# Mutating a minibinder against a Burkholderiales PAS domain-containing protein

Target sequence, possibly a single domain of the protein: MAPVDSEDSDPGLARELDLMMQFLHLAPVGLLRVDRAGTIVLMNPTAAQLLALLGLGREAPGRLPNLFDLTDRVAPDIRTLVSLFNDDSGVVLDKYRVLLDKADAGGRPAGAPIALGITALRLPADPDSLMVVVTDESSTVRLQRLQSQWLR

Starting binder, 92 residues: SSRVERIKDALFRPARAAVDHFRATGRSPEEPELVERLAPFVDRFLDRYADRSPRLFETVAALAFLAFAALGGPDSSEASQEFLRLLDEDRR

Folding the sequences together gives this model.
């Protein structure tokens, strides 16, 4: 529920929120805002689709979706890198690649690679938040692997 | 303000580079057209939020920047550093 603010009229604020929601829906990349604990406070539909690959929607009862919890199994360094970033603003993650391995019964990759790229910024006006983009890097990884990884 | 215009320039520079790159390489026309559709939304948002909420202004600017940089191809690191410097300038 949007906050009621006596400084802004409801129609003007509602129109601007609607324009922002249109932008978020049009973006073909996953967009999120997370807090310092990793709790996801805003995400667009593309982010939800991509993060579902990491288990979004399978949280324990009563637990809010959390970016670090989602990435811990495949890329635990993300939590560490974010925690070690001490400036009030800057690039916290720069196209950090997350590989999602699907293994057969023998532990070998089973099928086309699934990969995400994650970039995260810390902003000066809200240093307790991360602004995050998640991209699908699967095609890029697949092309890179066709030359090298079929020989493993 | 001149700060807002410099932030817009830093934000839209990767979008222009993305459009130019995709058109020069003959890749999918949807990506350049999508960038061109999104840019006016972002421009209007930044103008409207410049005087209302620094957090909302920076949130919208950062989300747009991240989207355009992700669409813009291989290297946005210099653009990201400049964008953040411009946002950070008022904190001094």
């Amino acid at each position: 529920m949007a906050p009621v603010d006596s400084e802004d009229s409801d129609p003007g604020l509602a129109r601007e929120l609607d324009l922002m929601m249109q932008f978020l829906h049009l973006a073909p990349v996953g967009l999120l805002r997370v807090d310092r604990a990793g709790t996801i406070v805003l995400m667009n539909p593309t982010a939800a689709q991509l993060l579902a690959l990491l288990g979004l929607g399978r949280e324990a009862p009563g637990r809010l979706p959390n970016l670090f919890d989602l990435t811990d199994r495949v890329a635990p360094d993300i939590r560490t890198l974010v925690s070690l970033f001490n400036d009030d603003s800057g690039v916290v993650l720069d196209k950090y690649r997350v590989l999602l391995d699907k293994a057969d019964a023998g532990g070998r990759p089973a099928g086309a690679p699934i990969a995400l790229g994650i970039t995260a910024l810390r902003l000066p006006a809200d240093p307790d938040s991360l602004m995050v983009v998640v991209t699908d890097e699967s095609s890029t990884v697949r092309l890179q692997r066709l030359q090298s990884q079929w020989l493993r | 303000s001149s700060r807002v215009e410099r932030i817009k320039d830093a934000l839209f520079r990767p979008a222009r580079a993305a459009v130019d790159h995709f058109r020069a390489t003959g890749r999918s026309p949807e990506e350049p057209e999508l960038v061109e559709r999104l840019a006016p939304f972002v421009d209007r948002f930044l103008d409207r939020y410049a005087d209302r909420s620094p957090r909302l202004f920076e949130t919208v600017a950062a989300l747009a920047f991240l989207a355009f940089a992700a669409l813009g191809g291989p290297d946005s690191s210099e653009a990201s550093q400049e964008f953040l410097r411009l946002l950070d300038e008022d904190r001094r």

The site is largely hydrophobic. Binder helix 2 lies along a target helix bearing Glu16, Leu19, Met20 and Phe23. Binder helices 3 and 4 cover target strand residues, including Leu31, Leu121 and Met131, and the loop at Pro124 and Ala125.

All structures and binding outcomes here are computed, and none is measured. Each step mutates the reference, meaning the best binder so far, beginning with the starting sequence.

## Step 1. Position 62

Ala62 to Leu is strongly disfavored by the calculation. The helix 3 alanine sits against target Leu123 and Met131, whereas the mutant cannot be placed reliably. There is probably too little room for a larger side chain. The reference stays.

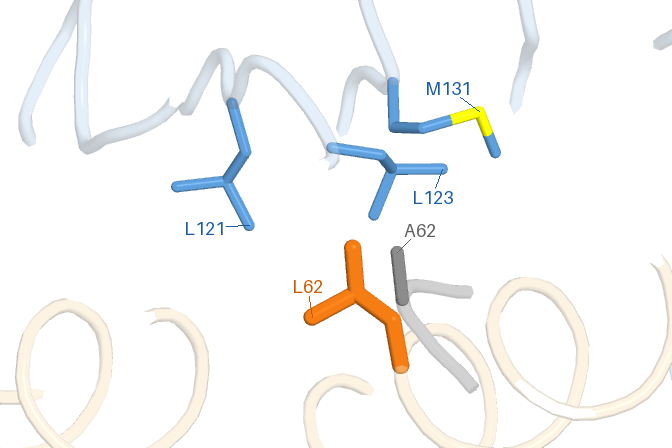
Ala62 to Leu near target Leu121, Leu123 and Met131, with the old side chain gray, the new one orange and target residues blue. Each close-up shows one of several predicted models, with close polar atoms joined by dashes; some don't hold up in repeat predictions, and the text doesn't count them.

## Step 2. Positions 34, 55, 66 and 91

The calculation strongly disfavors Leu34 to Phe, Arg55 to Lys, Leu66 to Arg and Arg91 to Trp together, and the reference is kept. No dependable complex emerges. Binder Leu66 normally rests on target Thr119, Leu121 and Met131 through Val133. Burying a charge on that mostly nonpolar surface is a plausible cause, though it is not tested alone.

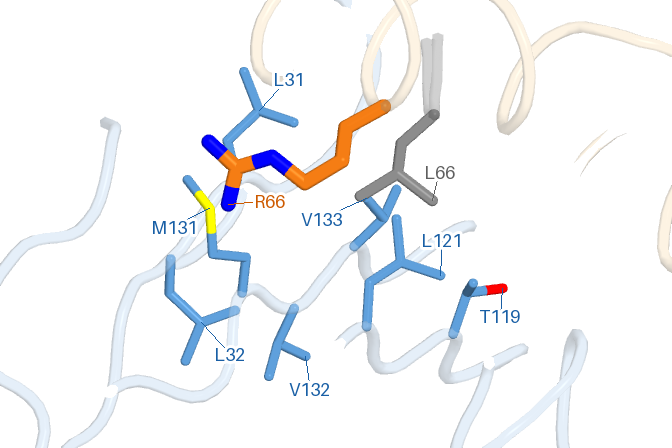
Leu66 to Arg among target Leu31, Thr119, Leu121, Met131 and Val133.

## Step 3. Positions 54, 58, 84 and 88

Pro54 to Leu, Glu58 to Ala, Leu84 to Phe and Asp88 to Ile are strongly disfavored as a set and discarded. The binding arrangement becomes uncertain. Alanine cannot make binder Glu58's hydrogen bond to the target Ala125 backbone, and Phe84 adds bulk where leucine meets target Gly90 and Leu121. Either could contribute.

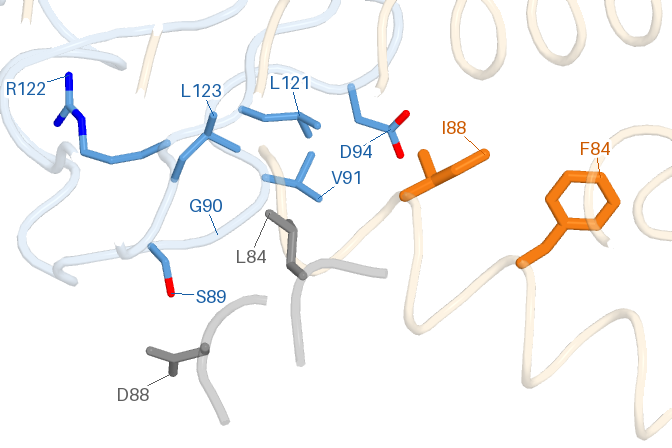
Leu84 to Phe and Asp88 to Ile, laid onto the reference pose near target Ser89, Gly90, Val91 and Leu121.

## Step 4. Position 42

Val42 to Ser is strongly disfavored, leaving the reference unchanged. The helix 2 valine contacts target Phe23, and with serine the model finds no trustworthy placement. A small polar group likely covers this hydrophobic spot poorly, and may also destabilize the helix.

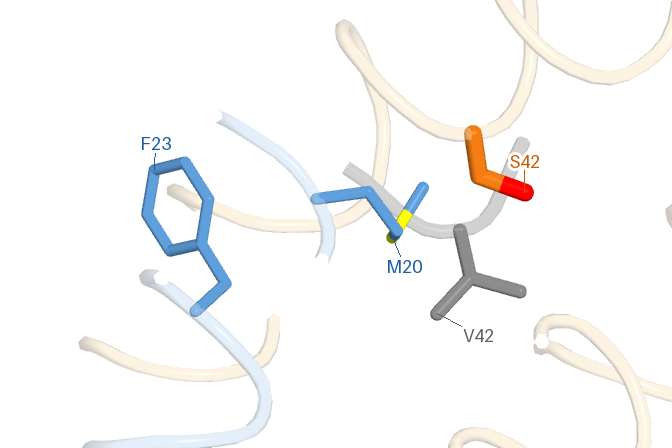
Val42 to Ser beside target Met20 and Phe23.

## Step 5. Positions 37, 49, 58 and 63

Combining Arg37 to Lys, Tyr49 to His, Glu58 to Leu and Leu63 to Val gives a strongly disfavored variant, which is dropped. Its docking is unresolved. The mutations remove the glutamate that bonds to target Ala125, shorten the side chain on target Leu31 and alter the ring beside target Glu16. Their effects cannot be separated.

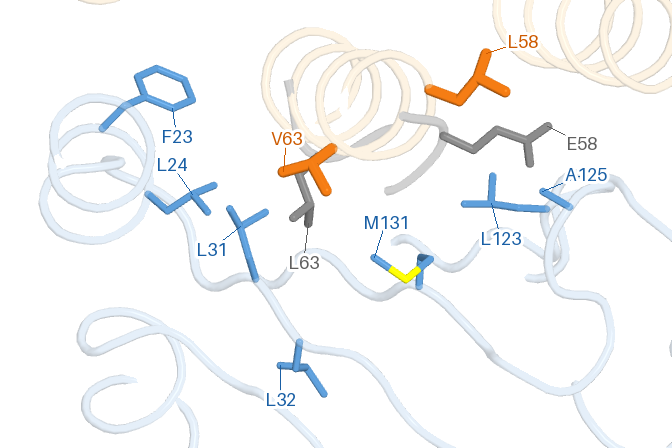
Leu63 to Val and Glu58 to Leu with target Leu31, Leu123, Ala125 and Met131.

## Step 6. Positions 48, 65 and 87

With Arg48 to Phe, Phe65 to Tyr and Leu87 to Trp, the calculation again strongly disfavors the mutant, so the reference holds. No convincing complex is predicted. Phenylalanine gives up a positive charge beside target Glu16, while tryptophan may crowd target Pro124, which the leucine contacts. Binder Phe65 only grazes target Leu121.

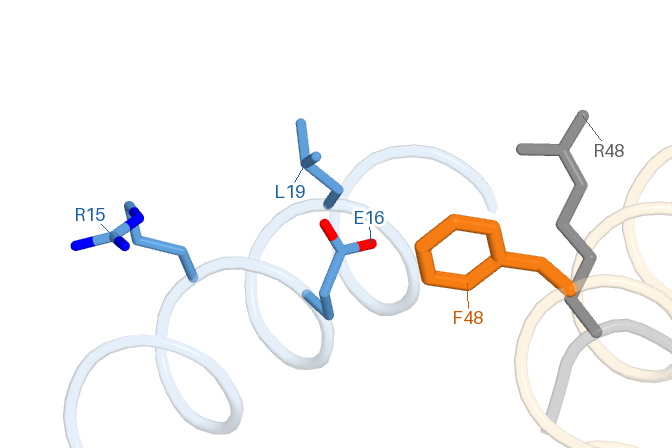
Arg48 to Phe near target Arg15, Glu16 and Leu19.

## Step 7. Position 63

Leu63 to Tyr is disfavored and is not retained. The tyrosine keeps the helix 3 contact with target Leu31 and adds target Leu32 and Met131, but binder Leu66 loses Met131. The larger, partly polar ring seems to compete with its neighbor for space.

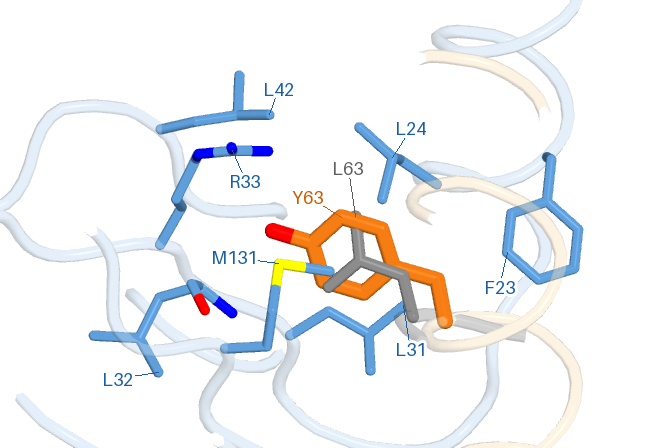
Leu63 to Tyr among target Leu24, Leu31, Leu32 and Met131.

## Step 8. Position 45

The calculation is essentially indifferent to Phe45 to Tyr, and the reference stands. The helix 2 ring stays on target Met20 but leaves Glu16, while binder Leu63 picks up target Met21. The extra hydroxyl appears tolerated without offering a benefit.

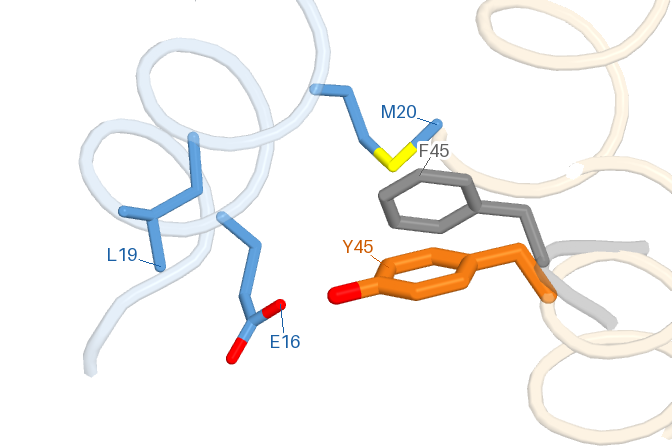
Phe45 to Tyr beside target Glu16, Leu19 and Met20.

## Step 9. Position 67

Ala67 to Val is disfavored by the calculation and set aside. Valine turns a marginal contact with target Leu31 into a firm one, but other contacts shift. Binder Phe45 moves toward target Leu13 and Leu17, both it and binder Tyr49 leave target Glu16, and binder Glu58 loses its packing against target Ala125. That rearrangement may offset the local gain.

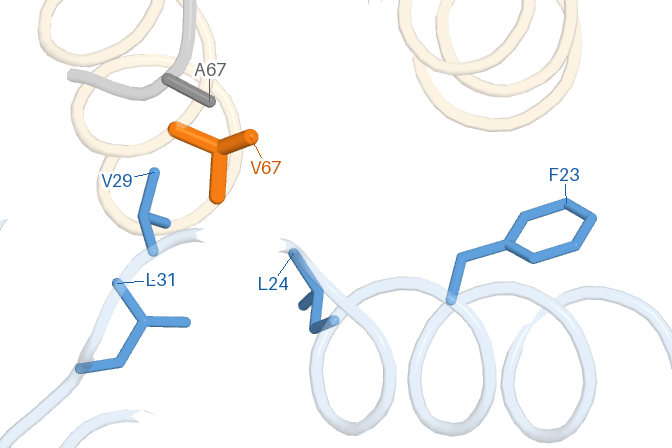
Ala67 to Val near target Phe23, Val29 and Leu31.

## Step 10. Positions 63, 80 and 91

Leu63 to Val, Ser80 to Thr and Arg91 to Trp are together strongly disfavored, and none is adopted. The binder has no reliable position on the target. Valine may fall short of target Leu31, and tryptophan replaces a flexible contact with target Pro124. Both occur in earlier disfavored sets, but neither is isolated.

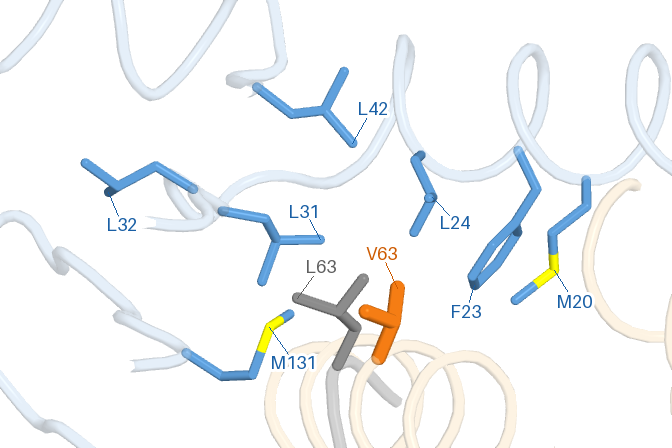
Leu63 to Val with target Leu24, Leu31 and Met131.

## Step 11. Position 34

Leu34 to Phe alone is strongly favored by the calculation and becomes the reference. Leucine contacts target Pro28, while phenylalanine also reaches Phe23 and Ala27. Further along helix 2, binder Arg37 gains target Phe23, Arg44 forms a salt bridge with target Glu16, and Phe45 trades Glu16 for target Leu17.

The broad ring probably fills this nonpolar patch and seats the helix better. The outcome of step 2 therefore likely arises from its accompanying mutations.

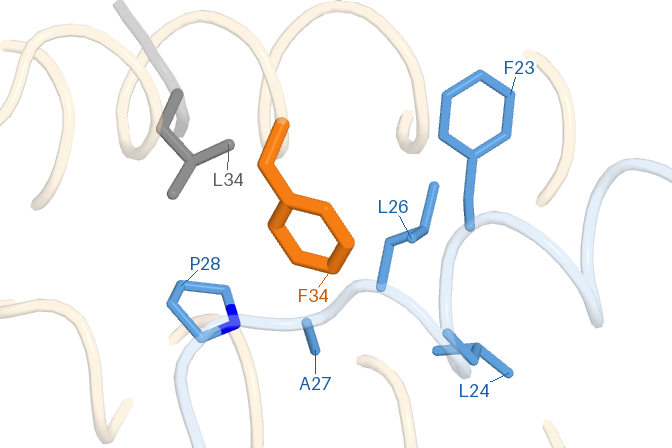
Leu34 to Phe against target Phe23, Ala27 and Pro28.

## Step 12. Positions 34, 41, 55 and 60

The set Phe34 to Val, Phe41 to Ile, Arg55 to Asn and Val60 to Ala is strongly disfavored, so the Phe34 reference remains. Binder Val34 reaches only target Leu26, and Ile41 keeps target Phe23 but loses Leu19 and Met20. Binder Asn55 gives up a salt bridge to target Asp126, although it also removes a like charge near target Arg33. The binder's Arg44 salt bridge disappears too. Shrinking several side chains probably leaves the interface underfilled.

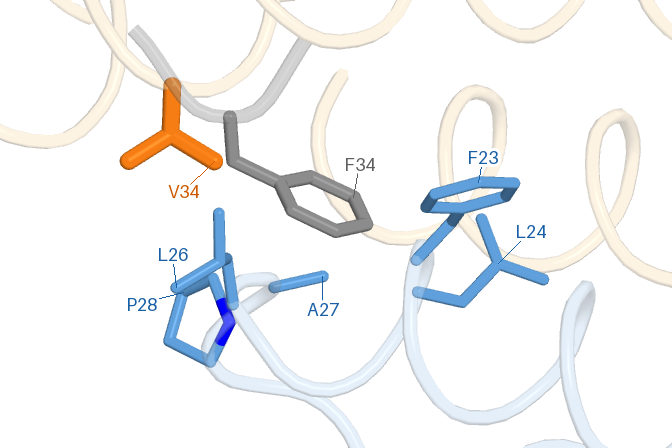
Phe34 to Val beside target Phe23, Leu26, Ala27 and Pro28.

## Step 13. Positions 57, 67 and 84

Phe57 to Ala, Ala67 to Val and Leu84 to Ile are jointly neither favored nor disfavored, and the reference is unchanged. Binder position 57 has no consistent target contact either way. Val67 again engages target Leu31, and Ile84 exchanges target Val91 for Ser89 while keeping Gly90 and Leu121. The cost of Val67 in step 9 evidently depends on context or is offset here.

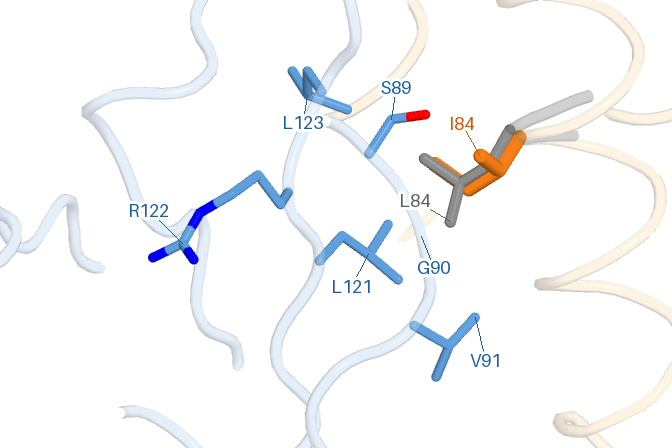
Leu84 to Ile near target Ser89, Gly90, Val91 and Leu121.

## Step 14. Positions 80, 84 and 88

The calculation favors Ser80 to Gln, Leu84 to Ile and Asp88 to Arg, and all three helix 4 mutations enter the reference. Serine scarcely reaches the target, whereas glutamine lies against target Val91 and hydrogen-bonds to Asp94. Binder Arg88 leaves the aspartate's contact with target Pro124 for hydrogen bonds to target Ser89, including its backbone. Binder Ile84 keeps target Gly90 and Leu121.

Binder Ser77 also bonds to target Asp94, and binder Tyr49 to the target Leu13 backbone, while binder Asp75 loses its salt bridge with target Lys95. Long hydrogen-bond donors seem suited to this polar edge, although the credit belongs to the set.

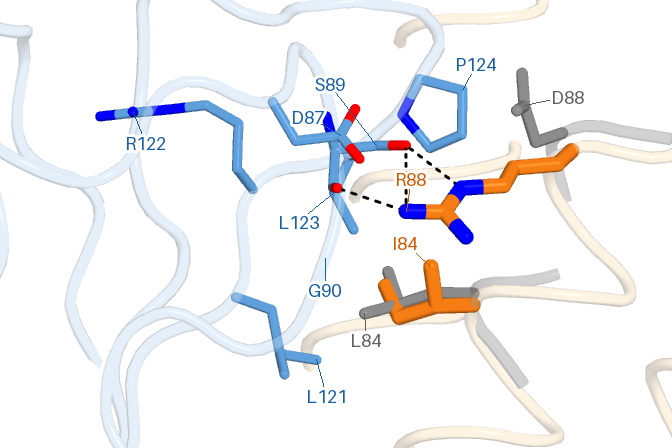
Leu84 to Ile and Asp88 to Arg with target Ser89, Gly90, Leu121 and Pro124.

## Step 15. Positions 31, 60, 87 and 88

Glu31 to Arg, Val60 to Leu, Leu87 to Phe and Arg88 to Lys make a disfavored combination that is not carried forward. Binder Lys88 still touches target Ser89 but lacks arginine's hydrogen bonds, a possible cause. Binder Phe87 adds target Leu123, Leu60 stays on target Met20, and Arg31 has no lasting contact. Binder Arg37 and Phe45 also lose target Phe23 and Leu17, respectively.

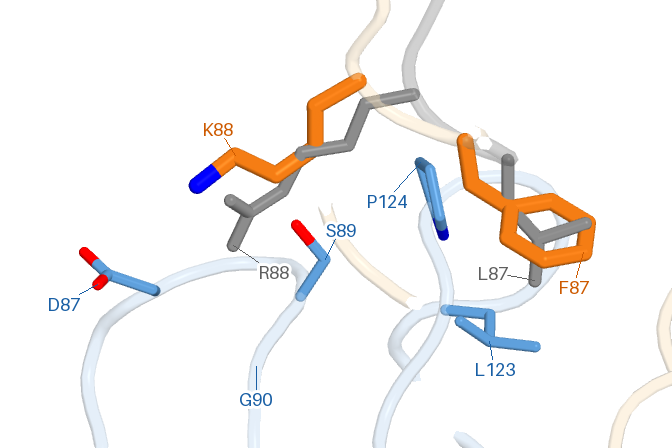
Arg88 to Lys and Leu87 to Phe near target Ser89, Leu123 and Pro124.

## Step 16. Position 58

Glu58 to Ile is strongly disfavored by the calculation, and glutamate stays. It lies along target Pro124 and Ala125 and hydrogen-bonds to the Ala125 backbone, whereas isoleucine contacts only target Leu123. Binder Arg55 also loses its packing with this loop. The exposed backbone apparently needs a polar partner, which fits the alanine and leucine variants of steps 3 and 5.

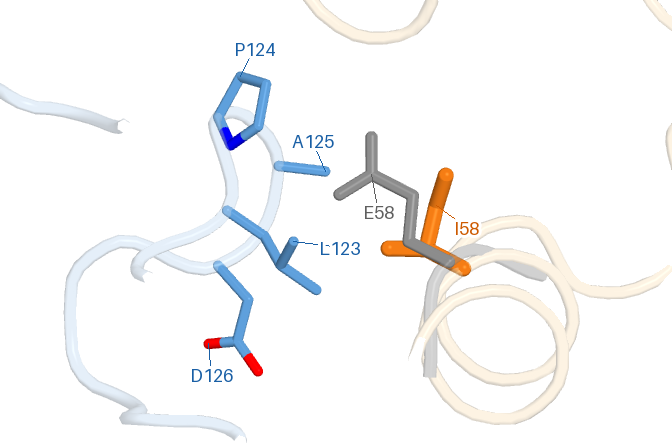
Glu58 to Ile beside target Leu123, Pro124, Ala125 and Asp126.

## Step 17. Positions 41, 56, 60 and 74

Phe41 to Arg, Leu56 to Val, Val60 to Tyr and Pro74 to Gly are favored together and give the new reference. Binder Arg41 preserves the contacts with target Leu19 and Phe23 and adds a salt bridge to Glu16. Its long hydrocarbon stem and charged tip suit that mixed surface.

Binder Tyr60 extends from target Met20 to Leu17, Met21 and Leu24. Binder Val56 stays on target Leu17, and Gly74 just brushes target Lys95. The salt bridge and wider coverage are plausible contributors, but neither is isolated.

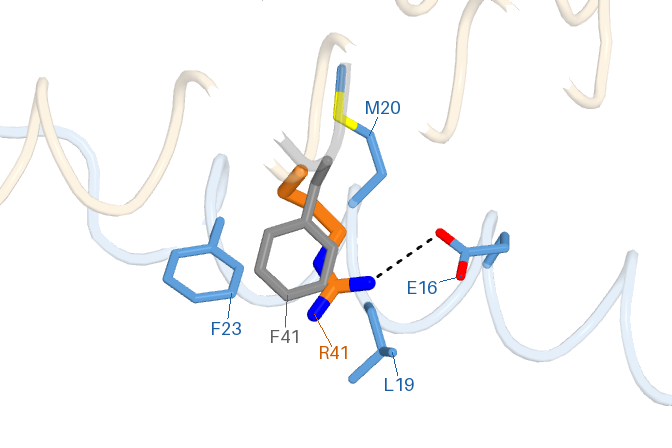
Phe41 to Arg with target Glu16, Leu19, Met20 and Phe23.

## The final design

The best design carries the mutations of steps 11, 14 and 17. It is strongly favored over the start, and its interface is predicted with confidence.

Final sequence: SSRVERIKDALFRPARAAVDHFRATGRSPEEPEFVERLAPRVDRFLDRYADRSPRVFETYAALAFLAFAALGGGDSSEAQQEFIRLLREDRR

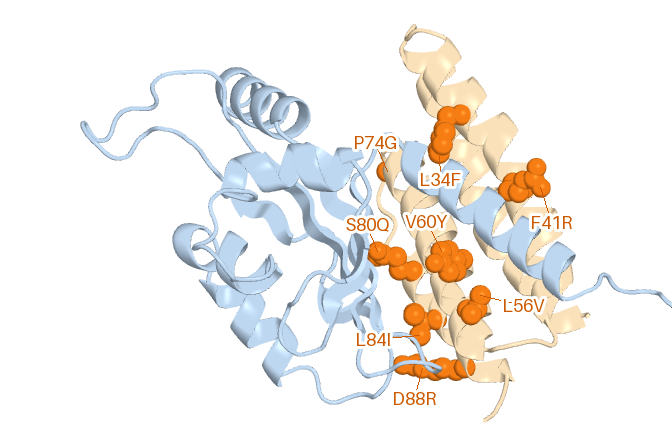
The final complex, with the target pale blue, the binder pale orange and side chains that differ from the start as orange spheres.

## What this target wants from a binder

The predictions favor broad nonpolar coverage of the target helix and the adjoining Pro28 loop. Phe at binder position 34 has the clearest support, alongside hydrophobic Val42 and an aromatic ring at 45. Tyr60 and Arg41, the latter pairing with target Glu16, are supported as part of a set.

Over the target strands, the calculation prefers a close fit, with small Ala62 and aliphatic Leu63. Leu66 and Ile84 complete this surface. At the rim it favors hydrogen bonding, most clearly from binder Glu58 to the target Ala125 backbone. Binder Gln80 and Arg88, reaching target Asp94 and Ser89, belong to another favored set.

The predictions argue against extra bulk at binder positions 62 and 63, serine at 42, a nonpolar residue at 58 and, less certainly, a charge at 66. Added contact alone does not ensure stronger predicted binding, especially when neighboring contacts are lost.